# How a nanobody holds a sorting domain, one mutant at a time

The target is a T9SS type A sorting domain-containing protein from Nitrosopumilales, and the sequence shown may be just one domain of it.

Target: MRSRSAVIEAQFDNDKLILSGAVYKTLSFSEDLFIDIFDQRGNLVNEVALKDGASGHFSKVISQPFSPGVYVAQLEYHDLIVTDFFSVN

The binder is a nanobody, and both chains are numbered straight along the sequences shown.

Starting binder: QVQLQESGGGLVQAGGSLRLSCAASGTIFVPAISGWYRQAPGKEREFVAAISWRGRTNYADSVKGRFTISRDNAKNTVYLQMNSLKPEDTAVYYCAVLAPDFTRRGLKEYWGQGTQVTVSS

Predicted structure:
């Protein structure tokens, strides 16, 4: 039994990564919030800043090149950790 | 797939120190949370300490100020430095990791087999 205080979804389509989701707490401009992207060997390949305000919803499109493989997007905010995965062909 | 190997347990006099290590092997990518739990005979397993990938730490009240959790990402190893040990710290200590599993959304829980710590008077 655990609080669902956030969700993240990662989708790779047409050479773009679409990151979307919500943090169910109000964010402030002064808080650093990031989505970290790891390859299947555990290397950090990108860190995406989230700056969206009081609603806590976000949507980001990332156009950087990704080598083929499987990746994880991880959001950590305070004691909150959520993940999703995506594949690049 | 992921295997956790604890080491560093043993017998120590009260007031002494031990450093536990938990080395991860296999397909661990990035542990979201790594931690230590302990179980004394006749008691339930209890939380000791945890550290997140970004470095946020948490401790049980009974160990605050005496135990320190840390992580070496290059070695995929988590440590528990235990100082000022007391007889009531006697337990089997278990390493635990929550990590993404690349086949599904969310975190999967992995446990080591435990290492005995015995603190004598």
């Amino acid at each position: 039994m655990r609080s669902r205080s956030a969700v993240i979804e990662a989708q790779f389509d047409n050479d773009k990564l679409i990151l979307s989701g919500a943090v169910y707490k109000t964010l402030s401009f002064s808080e650093d919030l990031f989505i970290d992207i790891f390859d299947q060997r555990g290397n950090l390949v990108n860190e995406v800043a989230l700056k969206d305000g009081a609603s806590g919803h976000f949507s980001k499109v990332i156009s950087q090149p990704f080598s083929p493989g499987v990746y994880v997007a991880q959001l950590e905010y305070h004691d909150l950790i959520v993940t999703d995965f995506f594949s690049v062909n | 797939q992921v295997q956790l190997q604890e080491s560093g347990g043993g017998l120590v006099q009260a007031g002494g120190s031990l450093r536990l290590s938990c080395a991860a092997s296999g397909t661990i990518f990035v542990p979201a949370i790594s931690g230590w739990y302990r179980q004394a005979p006749g008691k339930e397993r209890e939380f000791v300490a945890a550290i997140s990938w970004r470095g946020r730490t948490n401790y049980a009240d009974s160990v605050k100020g005496r135990f320190t959790i840390s992580r070496d990402n290059a070695k995929n190893t988590v440590y528990l430095q235990m100082n000022s040990l007391k007889p009531e710290d006697t337990a089997v200590y278990y390493c635990a990791v929550l990590a993404p599993d690349f086949t599904r959304r969310g975190l999967k829980e992995y446990w080591g087999q435990g290492t005995q710590v015995t603190v004598s008077s």

Every structure here is a model, and every effect on binding is a computed call, based on how a structure prediction model rated the interface, not a measurement.

## 1. W53->N with T103->M

True or false: with W53->N and T103->M, the binder no longer binds the target as well as the parent sequence, which for now is the starting binder? W53 sits in CDR2, where its large aromatic ring packs against the target's D36 and F38. T103, in CDR3, only grazes the target's F85.

True; the mutant is predicted to bind far less well, so the parent sequence stays. The model settles on no reliable pose, so there are no new contacts to compare. A likely factor is that asparagine, small and polar, cannot replace tryptophan's broad greasy surface beside F38, though T103->M may contribute.

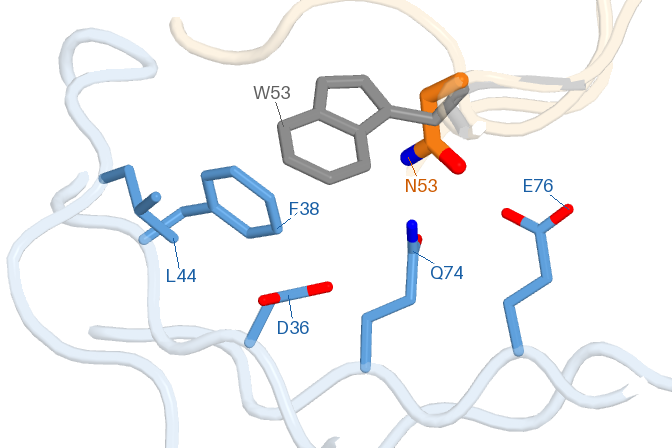
W53->N, with the old side chain in gray, the new one in orange and target residues including D36, F38 and E76 in blue, the mutant being laid onto the parent's pose. Dashes in these pictures mark polar contacts in a single prediction; the discussion ignores those that don't recur across predictions.

## 2. F29->L with R56->S

Does pairing F29->L with R56->S compromise binding relative to the parent sequence? F29, in CDR1, makes only slight contact with the target's G42. R56, in CDR2, lays its long side chain against the target's H78.

Yes, the prediction is plainly worse, and the parent sequence is kept. The mutant's pose is too uncertain to read contacts from. Serine is much shorter than arginine and probably offers H78 less to pack against, but the two substitutions cannot be separated here.

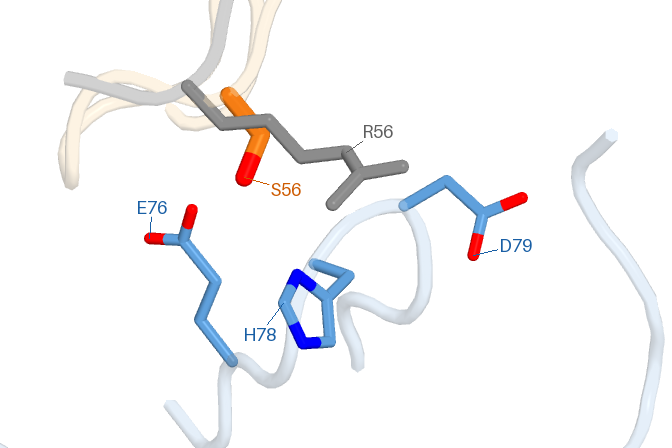
R56->S beside the target's E76, H78 and D79.

## 3. F29->S, V30->I and F102->M

How would F29->S, V30->I and F102->M together change the binder's engagement with the target? F29 and V30 are neighbors in CDR1; the first touches G42 lightly, while the second packs on F38 and G42. F102, in CDR3, covers much more ground, lying against the target's D39, Q40, V70, Y71 and V72.

They weaken it by a large margin, according to the prediction, so the parent sequence carries on. Again there is no pose worth trusting. Methionine is hydrophobic but lacks phenylalanine's aromatic ring, which may matter at so central a contact; with three substitutions at once, that remains a suspicion.

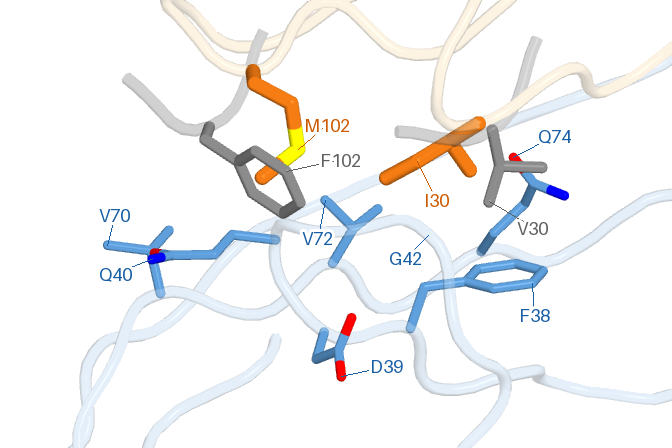
F102->M and V30->I near target residues F38, Q40, G42, V70 and V72.

## 4. F29->S, F102->Q and R104->Y

Is binding to the target worse or better with F29->S, F102->Q and R104->Y? The parent's F29 and F102 play the parts just described, one marginal and one broad. R104, also in CDR3, brushes the target's F85.

Worse, and by a lot, in the model's estimate; the parent sequence is unchanged. The mutant's contacts cannot be read with confidence. Glutamine is polar, so it is presumably a poor stand-in for an aromatic ring that rests partly on V70 and V72, although the other two substitutions may share the blame.

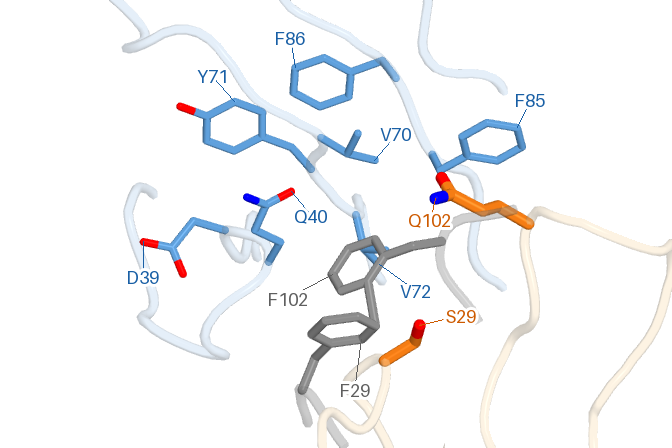
F102->Q and F29->S, laid onto the parent's pose, with target residues including Q40, V70, Y71, V72 and F85.

## 5. P100->Y with F102->W

Tighter or looser binding after P100->Y and F102->W? Both residues are in CDR3. P100 packs on the target's V72, and F102 shares that valine while also reaching D39, Q40, V70 and Y71. This time position 102 keeps an aromatic ring.

Looser, the prediction says, and the parent sequence stays. No dependable pose comes out for this mutant either. Both new side chains are larger than the old ones, so crowding is a reasonable guess, but nothing here shows which of the two would cause it.

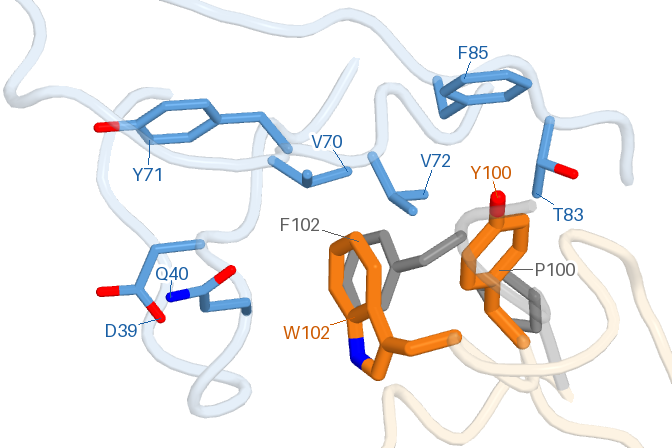
P100->Y and F102->W around target residues D39, Q40, V70, Y71 and V72.

## 6. R54->Q with L107->F

Predict the direction in which R54->Q and L107->F shift affinity for the target. R54, in CDR2, is the binder's busiest charged residue: it forms salt bridges with the target's D36 and E47, packs on F34 and E76, and makes a hydrogen bond to E76 through its backbone. L107, in CDR3, packs on T83.

Downward; affinity likely drops sharply, and the parent sequence remains. The mutant's pose is unreliable. Glutamine carries no charge, so it cannot form salt bridges with D36 and E47, which probably hurts, while the share due to L107->F is unknown.

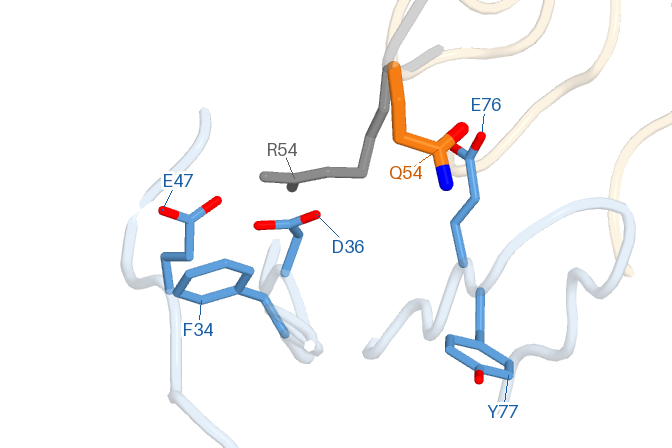
R54->Q, laid onto the parent's pose, with the target's F34, D36, E47 and E76.

## 7. W53->H with R56->H

True or false: putting histidine at both W53 and R56 leaves the binder holding the target less well than the parent sequence does? These are two CDR2 residues, W53 lying on the target's D36 and F38 and R56 on its H78.

True; it is predicted to bind less well, and the parent sequence is retained. Here too the model offers no firm pose. Histidine is aromatic but smaller and more polar than tryptophan, so it may cover F38 less well; the change at 56 is tangled up in the same result.

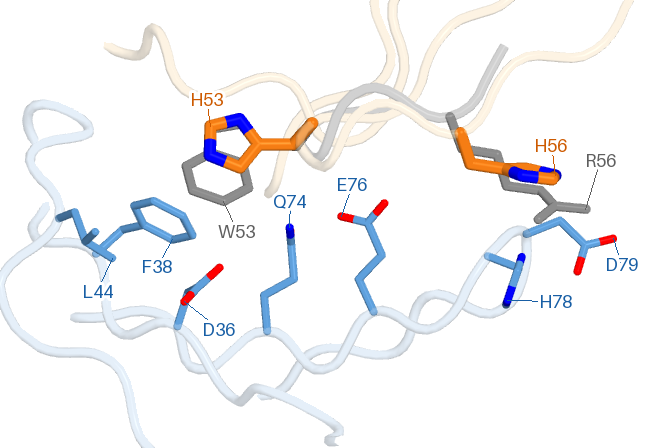
W53->H and R56->H near target residues D36, F38, E76, H78 and D79.

## 8. A32->V with R56->Y

Do A32->V and R56->Y compromise binding relative to the parent sequence? A32, in CDR1, packs its small side chain on the target's I81. R56 still rests on H78.

No, the mutant is a predicted improvement, and it becomes the new parent sequence. V32 now packs on Q74 as well as I81, and Y56 touches D79 as well as H78. Elsewhere, the binder's R105 picks up V70. Both new side chains probably help by offering more surface or an aromatic ring, but the pair was tried only together.

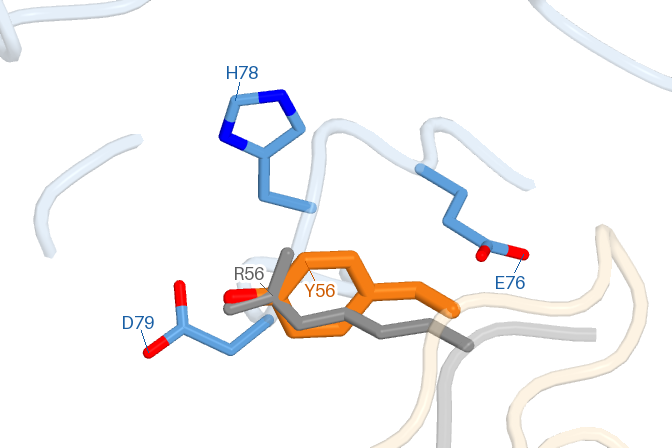
R56->Y beside the target's E76, H78 and D79.

## 9. F29->S with G106->S

How would F29->S and G106->S change the new parent's engagement with the target? F29 makes glancing contact with the target's R41 and G42. G106, in CDR3, does little more than graze F85.

They strengthen it, by the model's reckoning, and this mutant is carried forward as the parent sequence. Yet the contacts hardly move: S29 still skims G42, and S106 still skims F85. They do not explain the gain, and it cannot be assigned to either substitution.

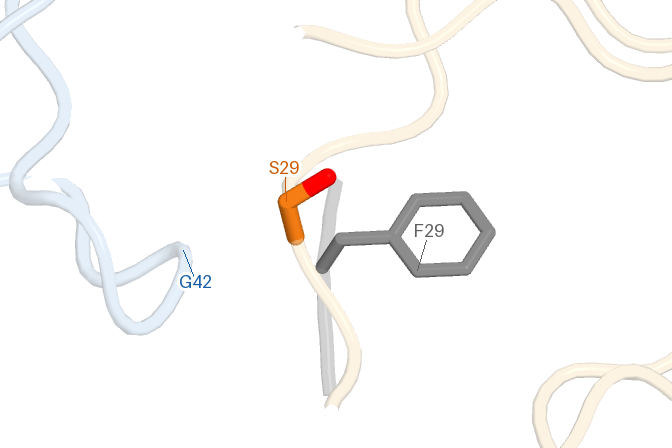
F29->S next to the target's G42.

## 10. R54->K with R105->D

Is binding to the target worse or better with R54->K and R105->D? R54 has kept all its contacts with F34, D36, E47 and E76. R105, in CDR3, now packs on the target's F85 and makes a hydrogen bond to S87.

Worse, by a wide predicted margin, so the parent sequence stands. K54 keeps its charge, its salt bridge with D36 and its backbone hydrogen bond to E76, but it loses E47 and F34. D105 still packs on F85 without the bond to S87, and W53 loses D36. Lysine's single charged amine may serve two acidic partners less well than arginine's larger charged group, though the charge reversal at 105 could matter too.

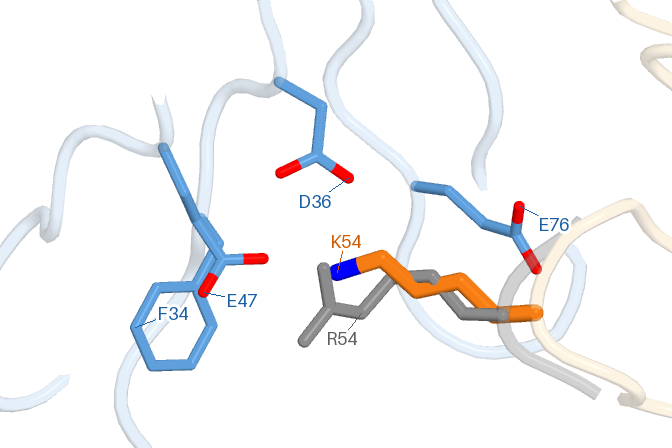
R54->K among the target's F34, D36, E47 and E76.

## 11. G55->S with Y56->I

Tighter or looser binding after G55->S and Y56->I? G55, in CDR2, just meets the target's E76. Its neighbor Y56 packs on H78 and D79.

Looser, in the prediction, and the parent sequence is kept. S55 has no steady contact with the target, and I56 holds H78 but drops D79, even as L107 gains T83. Isoleucine has neither the ring nor the hydroxyl of tyrosine, a plausible reason for the loss, with G55->S as a possible accomplice.

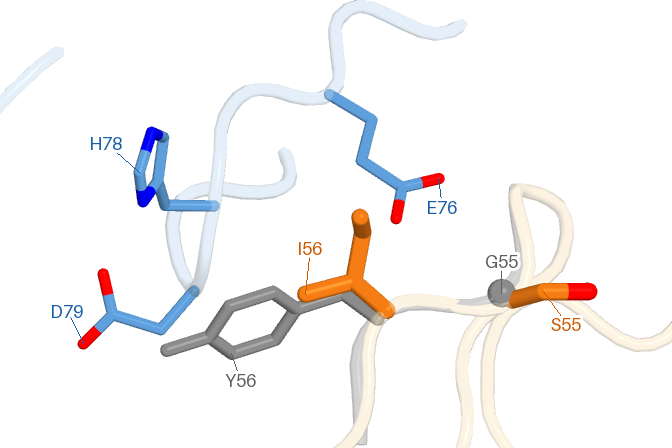
Y56->I and G55->S near the target's E76, H78 and D79.

## 12. V32->T, R54->L and R105->S

Predict the direction in which V32->T, R54->L and R105->S shift affinity for the target. In the parent sequence, V32 packs on Q74 and I81, R54 bridges D36 and E47, and R105 holds F85 and S87.

Downward; affinity likely falls a long way, and the parent sequence remains. The whole pose shifts. T32 has no steady contact, L54 moves onto F38 and L44, and S105 keeps only F85. P31, N58 and L107 gain contacts, while V30, W53 and Y56 lose some. An uncharged leucine cannot pair with D36 or E47, which likely contributes, but three substitutions share this result.

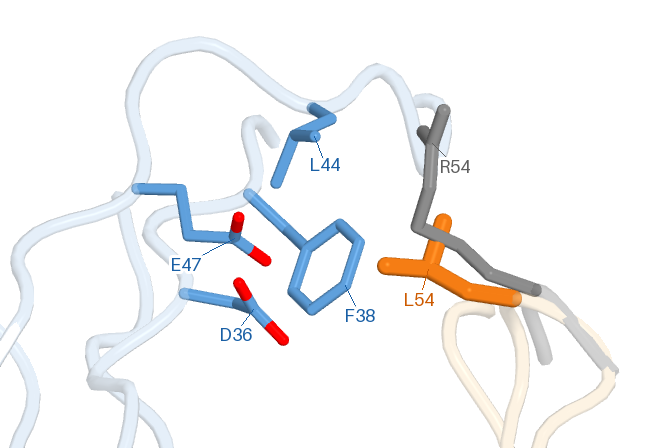
R54->L with target residues D36, F38, L44 and E47, the old binder being laid onto the new pose.

## 13. V32->L, I33->L and T103->V

True or false: with V32->L, I33->L and T103->V, the binder no longer binds the target as well as the parent sequence? V32 and I33 are adjacent in CDR1; V32 packs on the target's Q74 and I81, and I33 on I81. T103 has no steady contact.

False; it is predicted to bind better, and it becomes the parent sequence. L32 keeps Q74 but gives up I81, L33 stays on I81, and V103 still touches nothing steadily. The gains lie elsewhere: S52 packs on E76, P100 on V72 and L107 on T83. Perhaps the reshaped hydrophobic side chains let the neighboring loops settle better, but no single substitution can claim the credit.

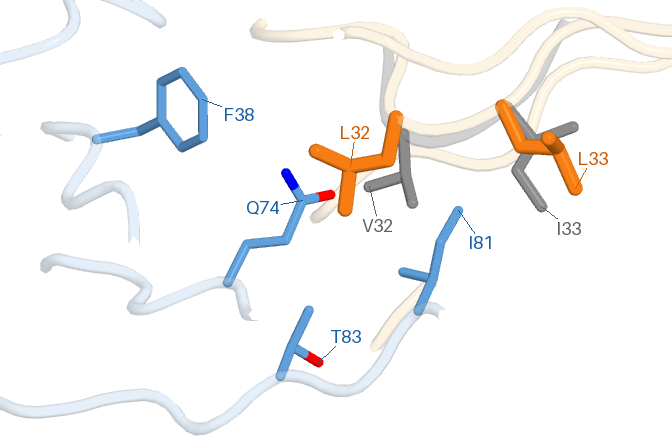
V32->L and I33->L around the target's F38, Q74, I81 and T83.

## 14. R54->Y with G55->R

Does moving the arginine along by one, with R54->Y and G55->R, compromise binding relative to the parent sequence? R54 pairs with D36 and E47 and also meets F34 and E76; G55 barely reaches E76.

Yes, the prediction is worse, and the parent sequence holds its place. R55 does recover the salt bridges with D36 and E47 and packs on F34, while Y54 turns to F38 and L44. S29, L32 and Y56 gain contacts, but L32 loses Q74, S52 no longer packs on E76, and P100 loses V72. Restoring the charge pairs is evidently not enough in this model, possibly because of those losses around them.

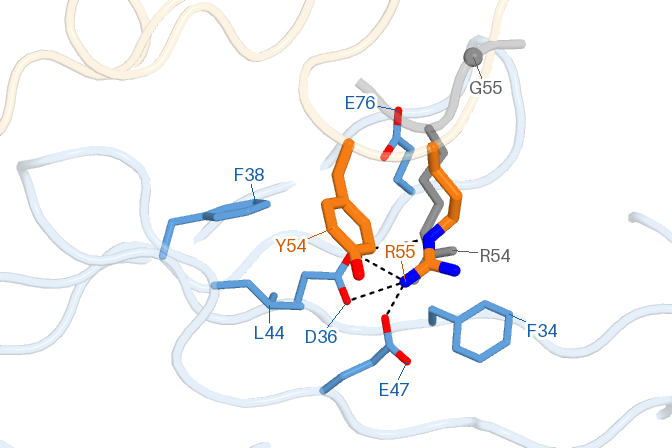
R54->Y and G55->R among target residues F34, D36, F38, L44, E47 and E76.

## 15. S52->T with R105->L

How would S52->T and R105->L change the binder's engagement with the target? S52, in CDR2, hydrogen-bonds to the target's E76 and packs on it. R105 packs on F85 and hydrogen-bonds to S87.

They leave it about the same, as far as the model can tell, so the parent sequence is not replaced. T52 keeps both of its contacts with E76, fitting for a residue that retains serine's hydroxyl. L105 keeps F85 but loses S87, which suggests that this hydrogen bond is not essential.

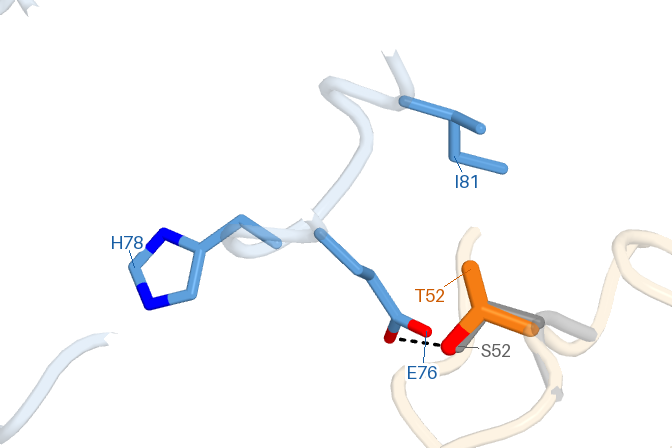
S52->T near the target's E76, H78 and I81.

## 16. S29->Q with S52->H

Is binding to the target worse or better with S29->Q and S52->H? S29 lightly touches Q40, R41 and G42, and S52 holds E76 as before.

Worse, and strongly so, by prediction; the parent sequence stays. On paper the contacts grow: Q29 packs on R41 and G42, while H52 keeps E76, adds D79 and I81, and hydrogen-bonds to the backbone of H78. The contacts therefore do not explain the drop. The bulk of the new side chains may carry a cost that a contact list misses.

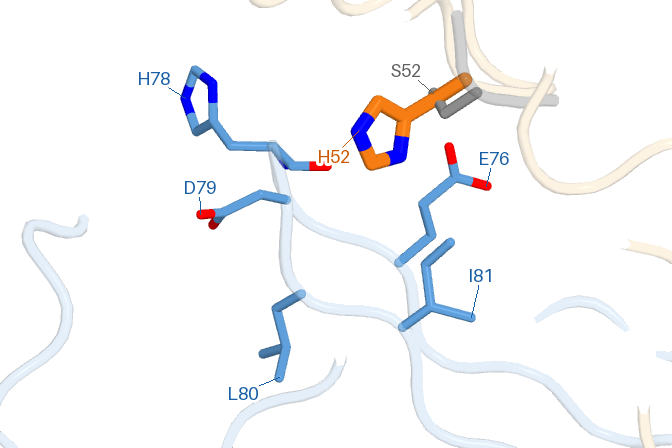
S52->H with the target's E76, H78, D79 and I81.

## 17. L33->M with F102->L

Tighter or looser binding after L33->M and F102->L? L33 packs on the target's I81. F102 now spans D39, Q40, V70, Y71, V72 and F85.

Looser, by a large predicted margin, and the parent sequence is left as it was. M33 stays on I81, but L102 keeps only Q40 and F85. Leucine is smaller than phenylalanine and has no ring, so the lost coverage is the likelier culprit, though L33->M is not cleared.

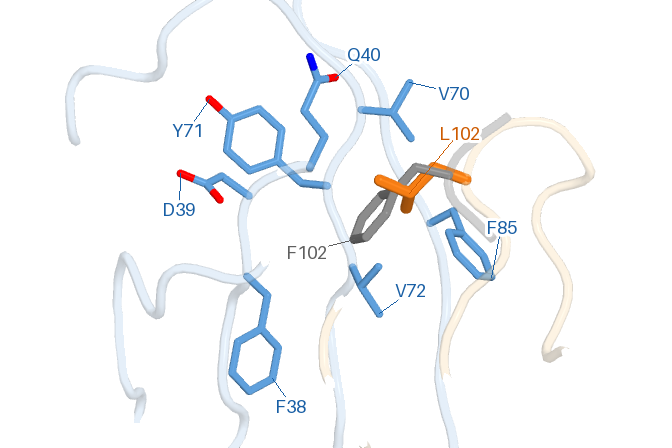
F102->L among target residues D39, Q40, V70, Y71, V72 and F85.

## The design that comes out ahead

The best design overall is the mutant from section 13. Compared with the starting binder it carries F29->S, A32->L, I33->L, R56->Y, T103->V and G106->S, and its predicted binding is far better.

Final binder: QVQLQESGGGLVQAGGSLRLSCAASGTISVPLLSGWYRQAPGKEREFVAAISWRGYTNYADSVKGRFTISRDNAKNTVYLQMNSLKPEDTAVYYCAVLAPDFVRRSLKEYWGQGTQVTVSS

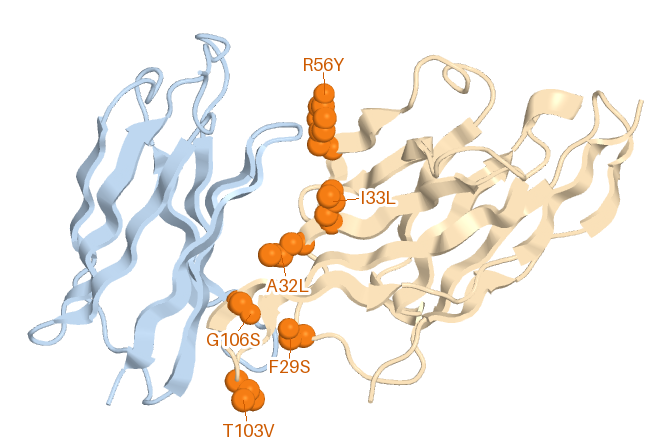
The whole final complex, with the target in pale blue, the binder in pale orange and the side chains that differ from the start as orange spheres.

## What this target wants from a binder

The predictions favor a broad aromatic residue at each end of the interface. At 102, phenylalanine spans D39, Q40, V70, Y71, V72 and F85, and every mutant with methionine, glutamine, tryptophan or leucine there fares worse, always alongside other changes. At 53, tryptophan covers F38, and both mutants that replace it with a smaller polar residue lose ground.

Between them, the acidic pair D36 and E47 calls for arginine at 54. Glutamine, lysine, leucine and tyrosine all appear in weaker mutants, and moving the arginine to 55 does not rescue binding. None of these was tested alone, so the case is consistent rather than proven.

At 56, tyrosine suits H78 and D79 best among the residues tried; serine, histidine and isoleucine all sit in losing mutants. Positions 32 and 33 favor hydrophobic side chains against Q74 and I81, with leucine at both in the final design. Position 52 favors a small hydroxyl residue facing E76: serine and threonine look interchangeable, while histidine comes with a large loss.

Position 105 seems more forgiving, since leucine is tolerated, but aspartate and serine appear in poor mutants. The main things to avoid are trimming the aromatics, giving up the charge at 54, and assuming that more contacts mean a better binder.